Side-chain changes in a minibinder against MraZ

The target is the transcriptional regulator MraZ from Rhodospirillales. Its site combines a largely nonpolar helical surface, bordered by charged side chains, with neighboring loops and strands.

Target sequence: MLALFTSTYTNKVDKKGRVSVPAPFRTLAAAQGFQGIYVYPSLDFPAIDGAGLTYFERLAAAVDDLAPFSAEREAFSTAIFGASHQLAFDPEGRISLPEGLMAHAGITESLVFVGLGQQFRIWEPAAFAQMNAQAAQITRESRGRLNWPGRGANGGGAA

Starting 63-residue minibinder: MSLISQAPLFKANYKAFIRAFRKLIAYFERKGDPELYDVFKEKYERLLRHEREFEEEEERRRQ

In silico complex, binder last:
């Protein structure tokens, strides 16, 4: 069974752009064969997506299946691999976030690591709080209009 | 707020991203990788929502 990136951690970013990576995330990334993480601008959110080497290798294999010189391979390779950074841990378990990634996510003084299973995401704290508030509202609205799949599928609401 | 619809790279390439994600999902299905299949399926569905938002915004500008 693969270990997973889990839990949420808030850490401060120092004046040089360095931030401690949570020890459980460092352990999982190192177990994948690199003492560091791979990060890139999220396509979905004002945030940074991150993962270890094994995840990144599986993604690269999938991209290799795309036709050479195709528009889809070019778009994905540019947006992910062209914008990705390999960030090694320093002896204290910190990484240095490139300014471009910090700008993409709106990160200045602190950030939030969010485990998502096979990968993790790095957010600016207010943006993460806003995203969570929107998700909670959507959930309440969906429940009022439609059955929630995890709770309404064959559950105790049948009557 | 649709941050993806305002990104310069996404505006220029979002149809190619949608095609790429569709093919990546098919790849992970063929390889029997249900974990990455689920990850990319979720990202794909979000991209489709953003595509609809982007197209609706573009139509308003033309009108």
């Amino acid at each position: 069974m693969l270990a997973l990136f889990t839990s949420t951690y808030t850490n401060k970013v120092d004046k040089k752009g360095r931030v401690s990576v949570p020890a459980p995330f460092r352990t999982l990334a190192a177990a994948q064969g690199f003492q560091g993480i791979y990060v890139y601008p999220s396509l979905d959110f004002p945030a940074i997506d991150g993962a270890g080497l094994t995840y990144f290798e599986r993604l690269a294999a999938a991209v290799d299946d795309l036709a050479p010189f195709s528009a889809e391979r070019e778009a994905f390779s540019t947006a992910i691999f062209g914008a990705s950074h390999q960030l090694a841990f320093d002896p204290e378990g910190r990484i240095s976030l490139p300014e471009g990634l910090m700008a993409h996510a709106g990160i200045t003084e602190s950030l939030v690591f969010v485990g998502l299973g096979q990968q993790f995401r790095i957010w600016e704290p207010a943006a993460f709080a806003q995203m969570n508030a929107q998700a909670a509202q959507i959930t309440r609205e969906s429940r009022g209009r439609l059955n929630w799949p995890g709770r309404g599928a064959n559950g105790g609401g049948a009557a | 707020m649709s941050l993806i619809s305002q990104a310069p790279l996404f505006k220029a390439n979002y149809k190619a991203f949608i095609r790429a994600f569709r093919k990546l999902i098919a790849y992970f299905e063929r390889k029997g990788d249900p974990e990455l299949y689920d990850v990319f399926k979720e990202k794909y569905e979000r991209l489709l929502r953003h595509e609809r938002e982007f197209e609706e915004e573009e139509e308003r500008r033309r009108q």

All structures and binding effects here are computed, not measured, and may be mistaken. Mutations are always in the binder. Each round alters the baseline, the best design so far, and its mutations are dropped unless they improve on it.

Problem: In round 1, how does Ile4Pro/Leu36Lys compare with the starting design?

Solution: It is predicted to bind far more weakly, with no reliable pose. Ile4 originally rests on target Asp44, and Leu36 on target Tyr55, Arg58 and Gln118. Lysine may be repelled by that arginine, though proline could also distort the binder's loop.

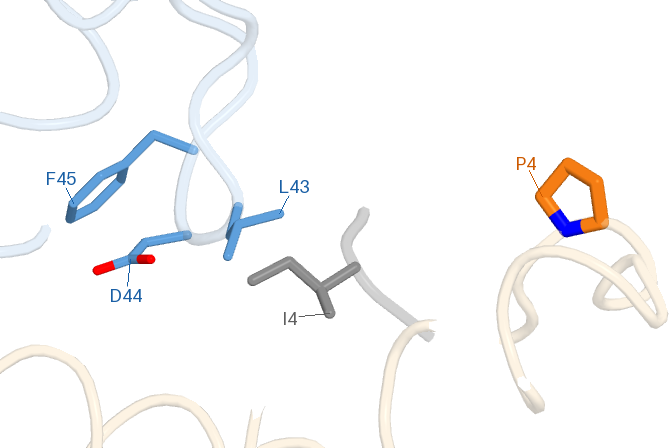
Ile4Pro overlaid on the earlier pose, with the old side chain gray, the new one orange, and target Leu43, Asp44 and Phe45 blue. These views use one predicted model apiece and draw its polar contacts as dashes; a bond that most other predictions lack is treated as absent in the text.

Problem: What does Phe17Tyr/Arg46Asn do in round 2?

Solution: The pair is predicted to strengthen binding and enters the baseline. Tyr17 keeps the ring's contacts with target Leu43, Ala75 and Ala79, but not Phe76. Asn46 stays against target Asp44 and Phe45, exchanging a salt bridge to the aspartate for a hydrogen bond. A compact polar group may suit this loop, but neither mutation is tested alone.

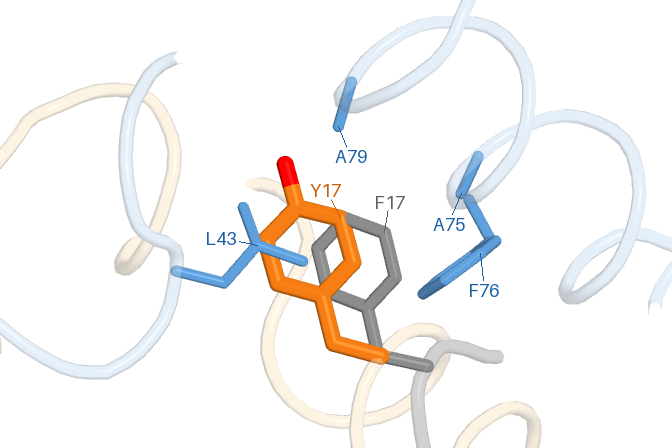
Phe17Tyr with target Leu43, Ala75, Phe76 and Ala79.

Problem: How does Ala20His/Asp38Gln/Glu42Gln fare in round 3?

Solution: It is predicted to destabilize the complex. Ala20 sits against target Glu72 and Phe76, whereas histidine meets Arg73 and Phe76, and binder Arg30 loses its salt bridge to target Asp65. Positions 38 and 42 make no lasting contact either way, so crowding at 20 is the likelier cause.

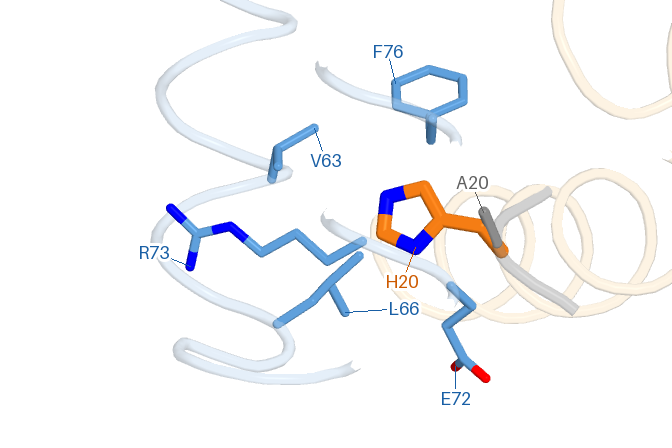
Ala20His with target Glu72, Arg73 and Phe76.

Problem: Round 4 brings Glu35Asp/Val39Lys. What follows?

Solution: Binding is predicted to weaken sharply, and the binder cannot be placed with confidence. Both original residues lie against target Gln118. A shorter acid and a long, charged lysine may fit that loop poorly.

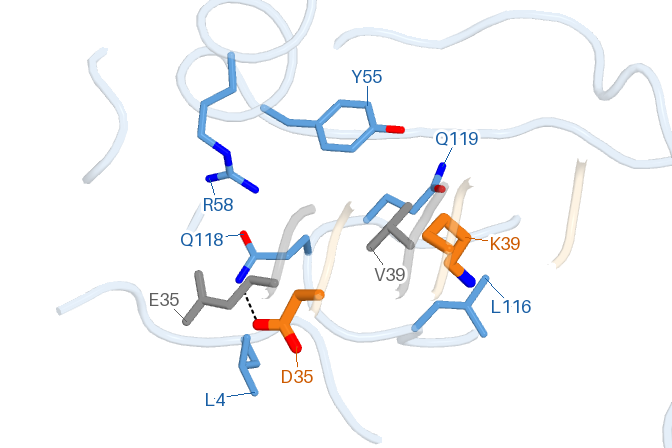
Val39Lys and Glu35Asp with target Tyr55, Arg58, Gln118 and Gln119.

Problem: What is the effect of Val39His/Glu42Asn/Lys43Asn in round 5?

Solution: The variant is predicted to bind more weakly. His39 trades valine's contact with target Gln118 for hydrogen bonds to Tyr55 and Gln119, while position 42 stays unengaged. Asn43 loses lysine's salt bridges to target Asp44 and Asp49 and its hydrogen bond to Gln119, which may outweigh the gains.

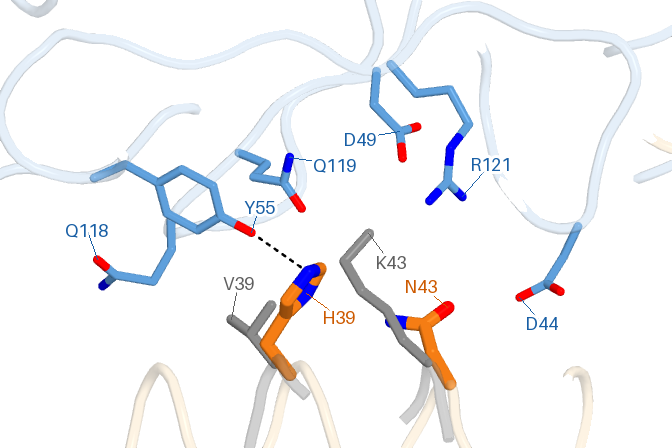
Lys43Asn and Val39His with target Asp44, Asp49, Tyr55 and Gln119.

Problem: How does the complex respond to Tyr17Lys/Arg19Ala in round 6?

Solution: It is predicted to be greatly destabilized, leaving no dependable pose. The mutations remove a ring from target Leu43, Ala75 and Ala79 and a salt bridge from target Glu72. Lysine probably suits the nonpolar patch badly, and alanine cannot pair with the acid.

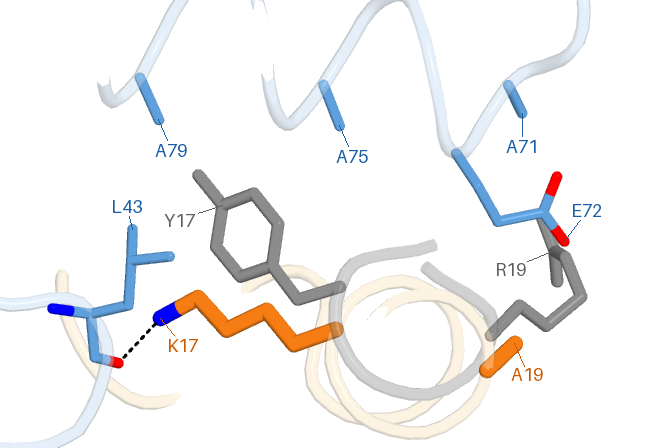
Tyr17Lys and Arg19Ala with target Leu43, Glu72, Ala75 and Ala79.

Problem: What comes of Ala16Gly/Asn46Leu in round 7?

Solution: The pair is predicted to weaken binding severely, and the binder's placement is uncertain. Leucine's side chain cannot reproduce Asn46's hydrogen bond to target Asp44. Ala16 only grazes target Ala71, Glu72 and Ala75, but glycine might loosen the binder's second helix here.

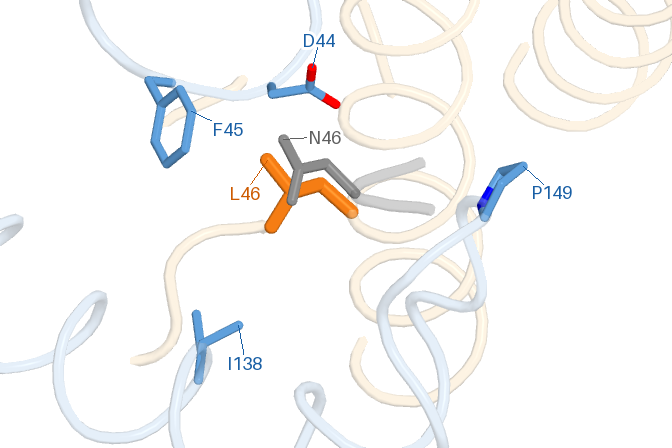
Asn46Leu with target Asp44 and Phe45.

Problem: Round 8 tests Ala20Asn/His50Lys. How does it compare?

Solution: It is predicted to bind much more weakly, without a trustworthy pose. Asparagine may crowd target Glu72 and Phe76, where alanine fits. His50 lies against target Asp44 and hydrogen-bonds to its backbone, an arrangement lysine may not preserve.

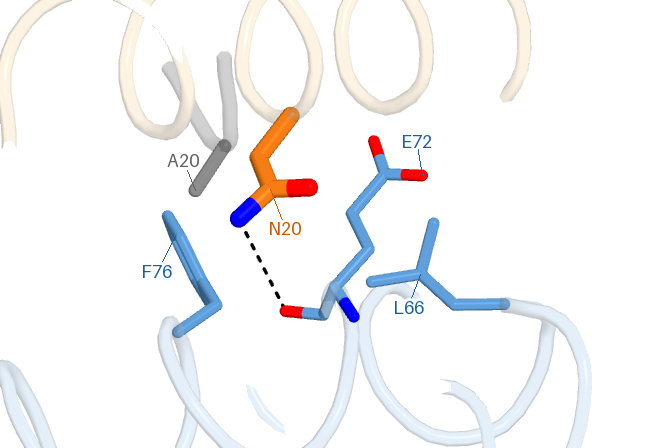
Ala20Asn with target Leu66, Glu72 and Phe76.

Problem: What happens with Arg19Asn/Leu36Asp in round 9?

Solution: These mutations are predicted to destabilize the complex greatly, and no clear pose emerges. Asparagine lacks the charge that pairs Arg19 with target Glu72. Aspartate might attract target Arg58, but probably cannot replace leucine's packing against target Tyr55, Arg58 and Gln118.

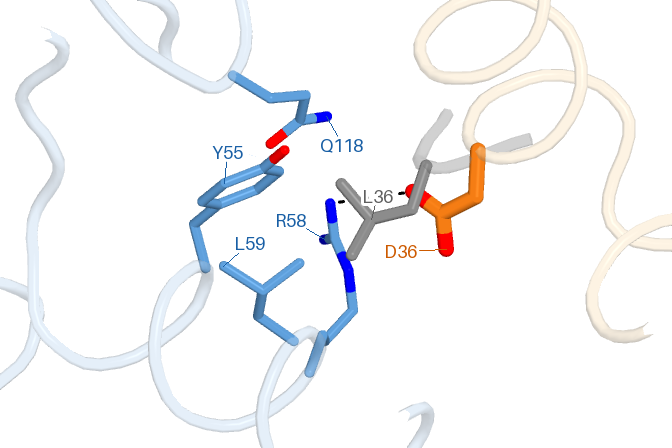
Leu36Asp with target Tyr55, Arg58, Leu59 and Gln118.

Problem: How does Ala7Asn/Ala20Gly fare in round 10?

Solution: It is predicted to bind far more tightly and becomes the baseline. Where alanine presses on target Glu72 and Phe76, Gly20 only brushes them and Leu66. Position 7, previously free, now grazes target Pro46, and binder Phe10 gains contacts with target Leu43 and Asp44. Losing the methyl group at 20 may let the helix settle better, although Asn7 could share the credit.

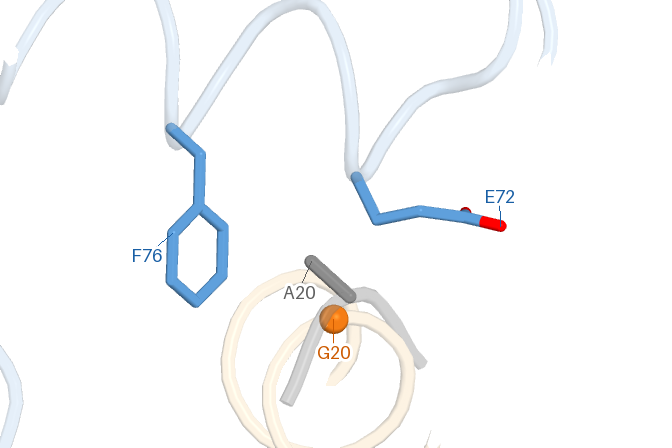
Ala20Gly with target Glu72 and Phe76.

Problem: What does Ala16Lys/Phe28Asn/Leu47Val do in round 11?

Solution: It is predicted to weaken binding greatly, and the pose moves. Lys16 reaches beyond target Ala71 to Ala75, and Val47 meets target Asp44 where leucine skims Leu43. Asn28 gives up the ring's packing on target Arg58 and Ala62, plausibly a costly loss of nonpolar surface.

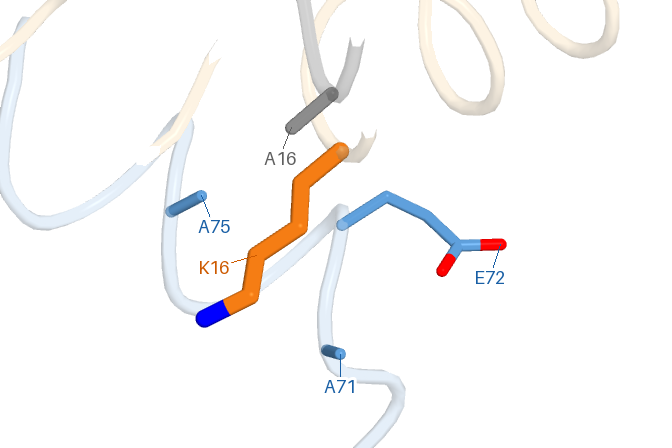
Ala16Lys with target Ala71, Glu72 and Ala75.

Problem: Round 12 introduces Ala16Glu/Glu35Gln/Phe40Tyr. What is the result?

Solution: The set is predicted to destabilize the complex. Glu16 still touches target Ala71 but brings a like charge near Glu72, and Gln35 loses the salt bridge to target Arg58. Tyr40 stays on target Leu59 while swapping packing on Tyr55 for a hydrogen bond. Either charge change could be responsible, as could the added hydroxyl.

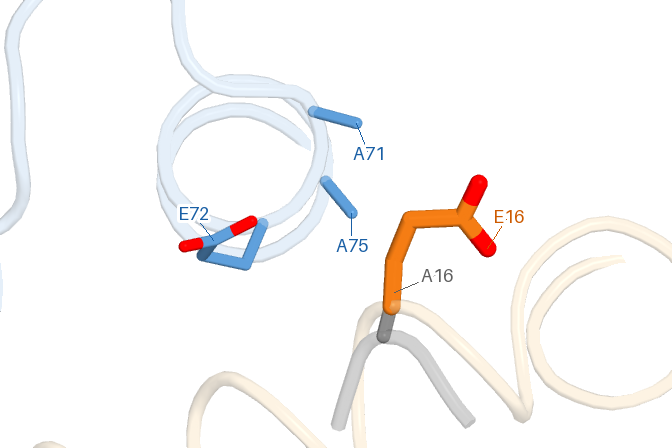
Ala16Glu with target Ala71, Glu72 and Ala75.

Problem: How does Ala16Leu/Phe21Met/Glu35Asn compare in round 13?

Solution: It is predicted to bind more weakly, in an altered pose. Leu16 adds contact with target Ala75, and Met21 retains phenylalanine's partners, target Leu43 and Phe76. Neutral Asn35 keeps target Gln118 but cannot form the salt bridge to Arg58, which may contribute.

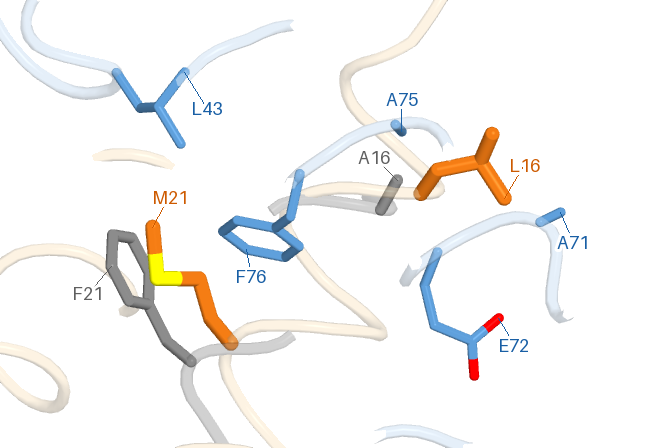
Ala16Leu and Phe21Met with target Leu43, Ala71, Ala75 and Phe76.

Problem: What is the effect of Ala16Leu/Tyr27Ile in round 14?

Solution: Binding is predicted to weaken sharply. Leu16 again spans target Ala71 and Ala75. Ile27 keeps target Asp65 and gains Leu66, but leaves Ala61 and Ala62, which the tyrosine covers. Binder Phe10 also loses target Leu43, Asp44 and Phe45, suggesting that the disturbance spreads along the interface.

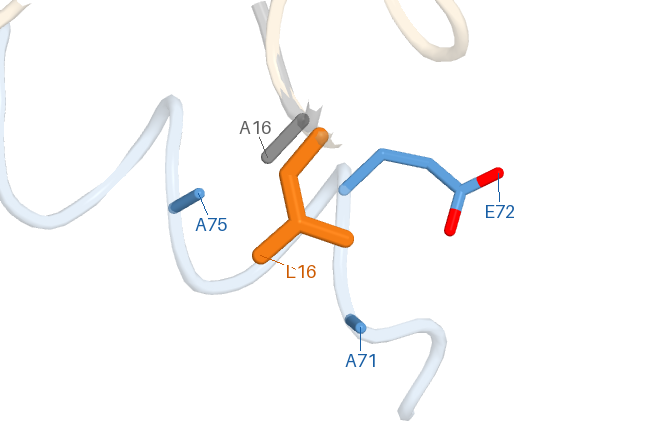
Ala16Leu with target Ala71, Glu72 and Ala75.

Problem: What comes of Gly20Lys/Tyr27Phe in round 15?

Solution: The pair is predicted to destabilize the complex severely, with no credible placement. Phenylalanine preserves the ring that lies on target Ala61, Ala62 and Asp65, lacking only the hydroxyl. Suspicion therefore falls more on lysine, which needs room among target Leu66, Glu72 and Phe76.

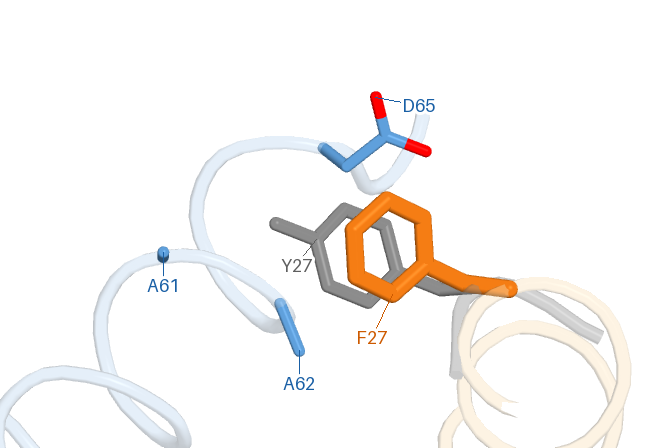
Tyr27Phe overlaid on the earlier pose, with target Ala61, Ala62 and Asp65.

Problem: Round 16 tests Tyr17Trp/Glu35Leu. What follows?

Solution: The variant is predicted to bind more weakly. Trp17 adds target Ala79 to the tyrosine's Leu43, Ala75 and Phe76, but the binder shifts, perhaps to accommodate the larger ring. Leu35 touches target Leu2 and Gln118 while forfeiting the salt bridge to Arg58.

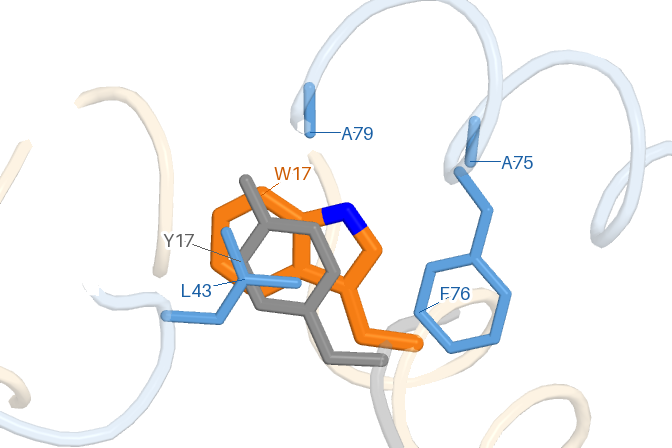
Tyr17Trp with target Leu43, Ala75, Phe76 and Ala79.

Problem: How does Phe10Val/Leu36Phe fare in round 17?

Solution: It is predicted to weaken binding, and the pose changes. Phe10 covers target Leu43 through Pro46 and His104, whereas valine reaches only Leu43. Phe36 keeps leucine's partners, target Tyr55 and Arg58, but its bulk may explain why binder Glu35 loses its salt bridge to that arginine.

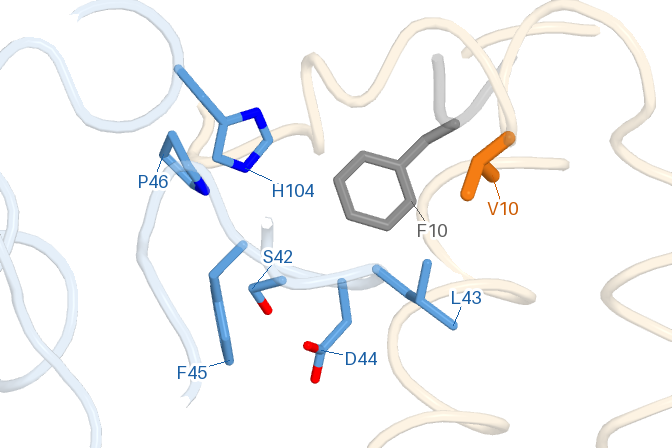
Phe10Val with target Leu43, Asp44, Phe45, Pro46 and His104.

Problem: What does Asn7His/Phe10Leu/Leu24Phe do in round 18?

Solution: It is predicted to stabilize the complex and becomes the baseline. His7 exchanges a glancing contact with target Pro46 for packing on His104 and a hydrogen bond to the Ser42 backbone. Phe24 adds target Val63 to leucine's Ala62, Leu66 and Phe76, perhaps filling that nonpolar surface better. Leu10, like valine, touches only target Leu43, but binder Leu9 gains target Thr78 and Ala79. The gains together may offset the smaller residue at 10.

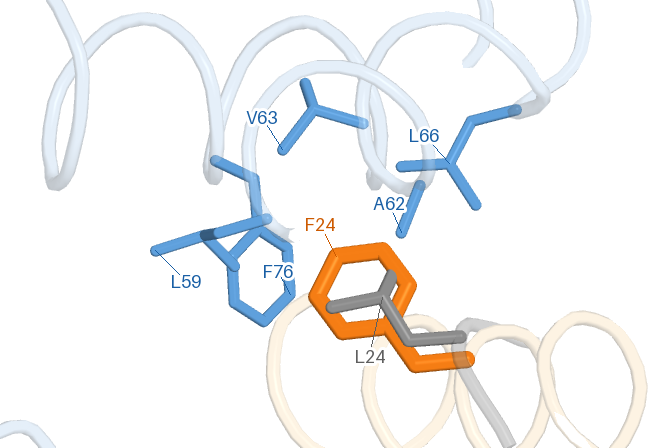
Leu24Phe with target Ala62, Val63, Leu66 and Phe76.

Problem: How does Ala16Leu/Leu36Phe/Phe40Asp compare in round 19?

Solution: It is predicted to bind far more weakly. Leu16 adds target Glu72 and Ala75, and Phe36 keeps leucine's partners. Asp40 loses the ring's contact with target Leu59 and scarcely reaches Tyr55, while binder His7 loses its hydrogen bond. Charge at a nonpolar spot is a plausible cause, though the other two mutations also appear in earlier setbacks.

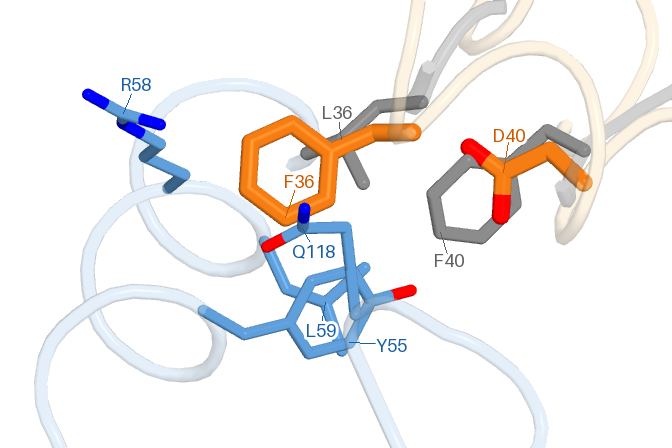
Leu36Phe and Phe40Asp with target Tyr55, Arg58, Leu59 and Gln118.

The best design overall comes from round 18 and is predicted to bind far more tightly than the start, from which it differs by Ala7His/Phe10Leu/Phe17Tyr/Ala20Gly/Leu24Phe/Arg46Asn.

Final sequence: MSLISQHPLLKANYKAYIRGFRKFIAYFERKGDPELYDVFKEKYENLLRHEREFEEEEERRRQ

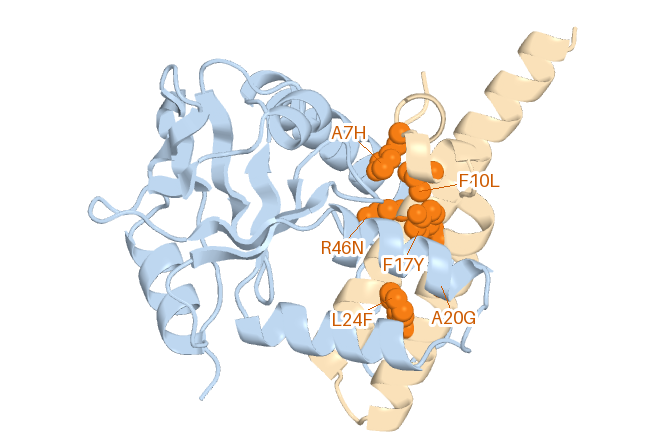
The final complex, with the target pale blue, the binder pale orange and side chains that differ from the start as orange spheres.

Because every round combines mutations, preferences at single positions are inferences. The predictions favor an aromatic face on the binder's second helix: Tyr17, Phe21, Phe24, Tyr27 and Phe28 across target Leu43, Ala62, Val63 and Phe76. Within that face they favor small residues, glycine at 20 and alanine at 16. Nonpolar binder Leu36 and Phe40 extend the packing to target Tyr55 and Leu59.

Around this core, the predictions favor complementary charges: binder Arg19 at target Glu72, binder Lys43 at target Asp44 and Asp49, and binder Glu35 near target Arg58. They also favor hydrogen bonds from binder His7, Asn46 and His50 to the target loop holding Ser42 and Asp44. They disfavor variants that add bulk at binder positions 16 or 20, put charge at 17, 36 or 40, or remove the rings at 27 and 28.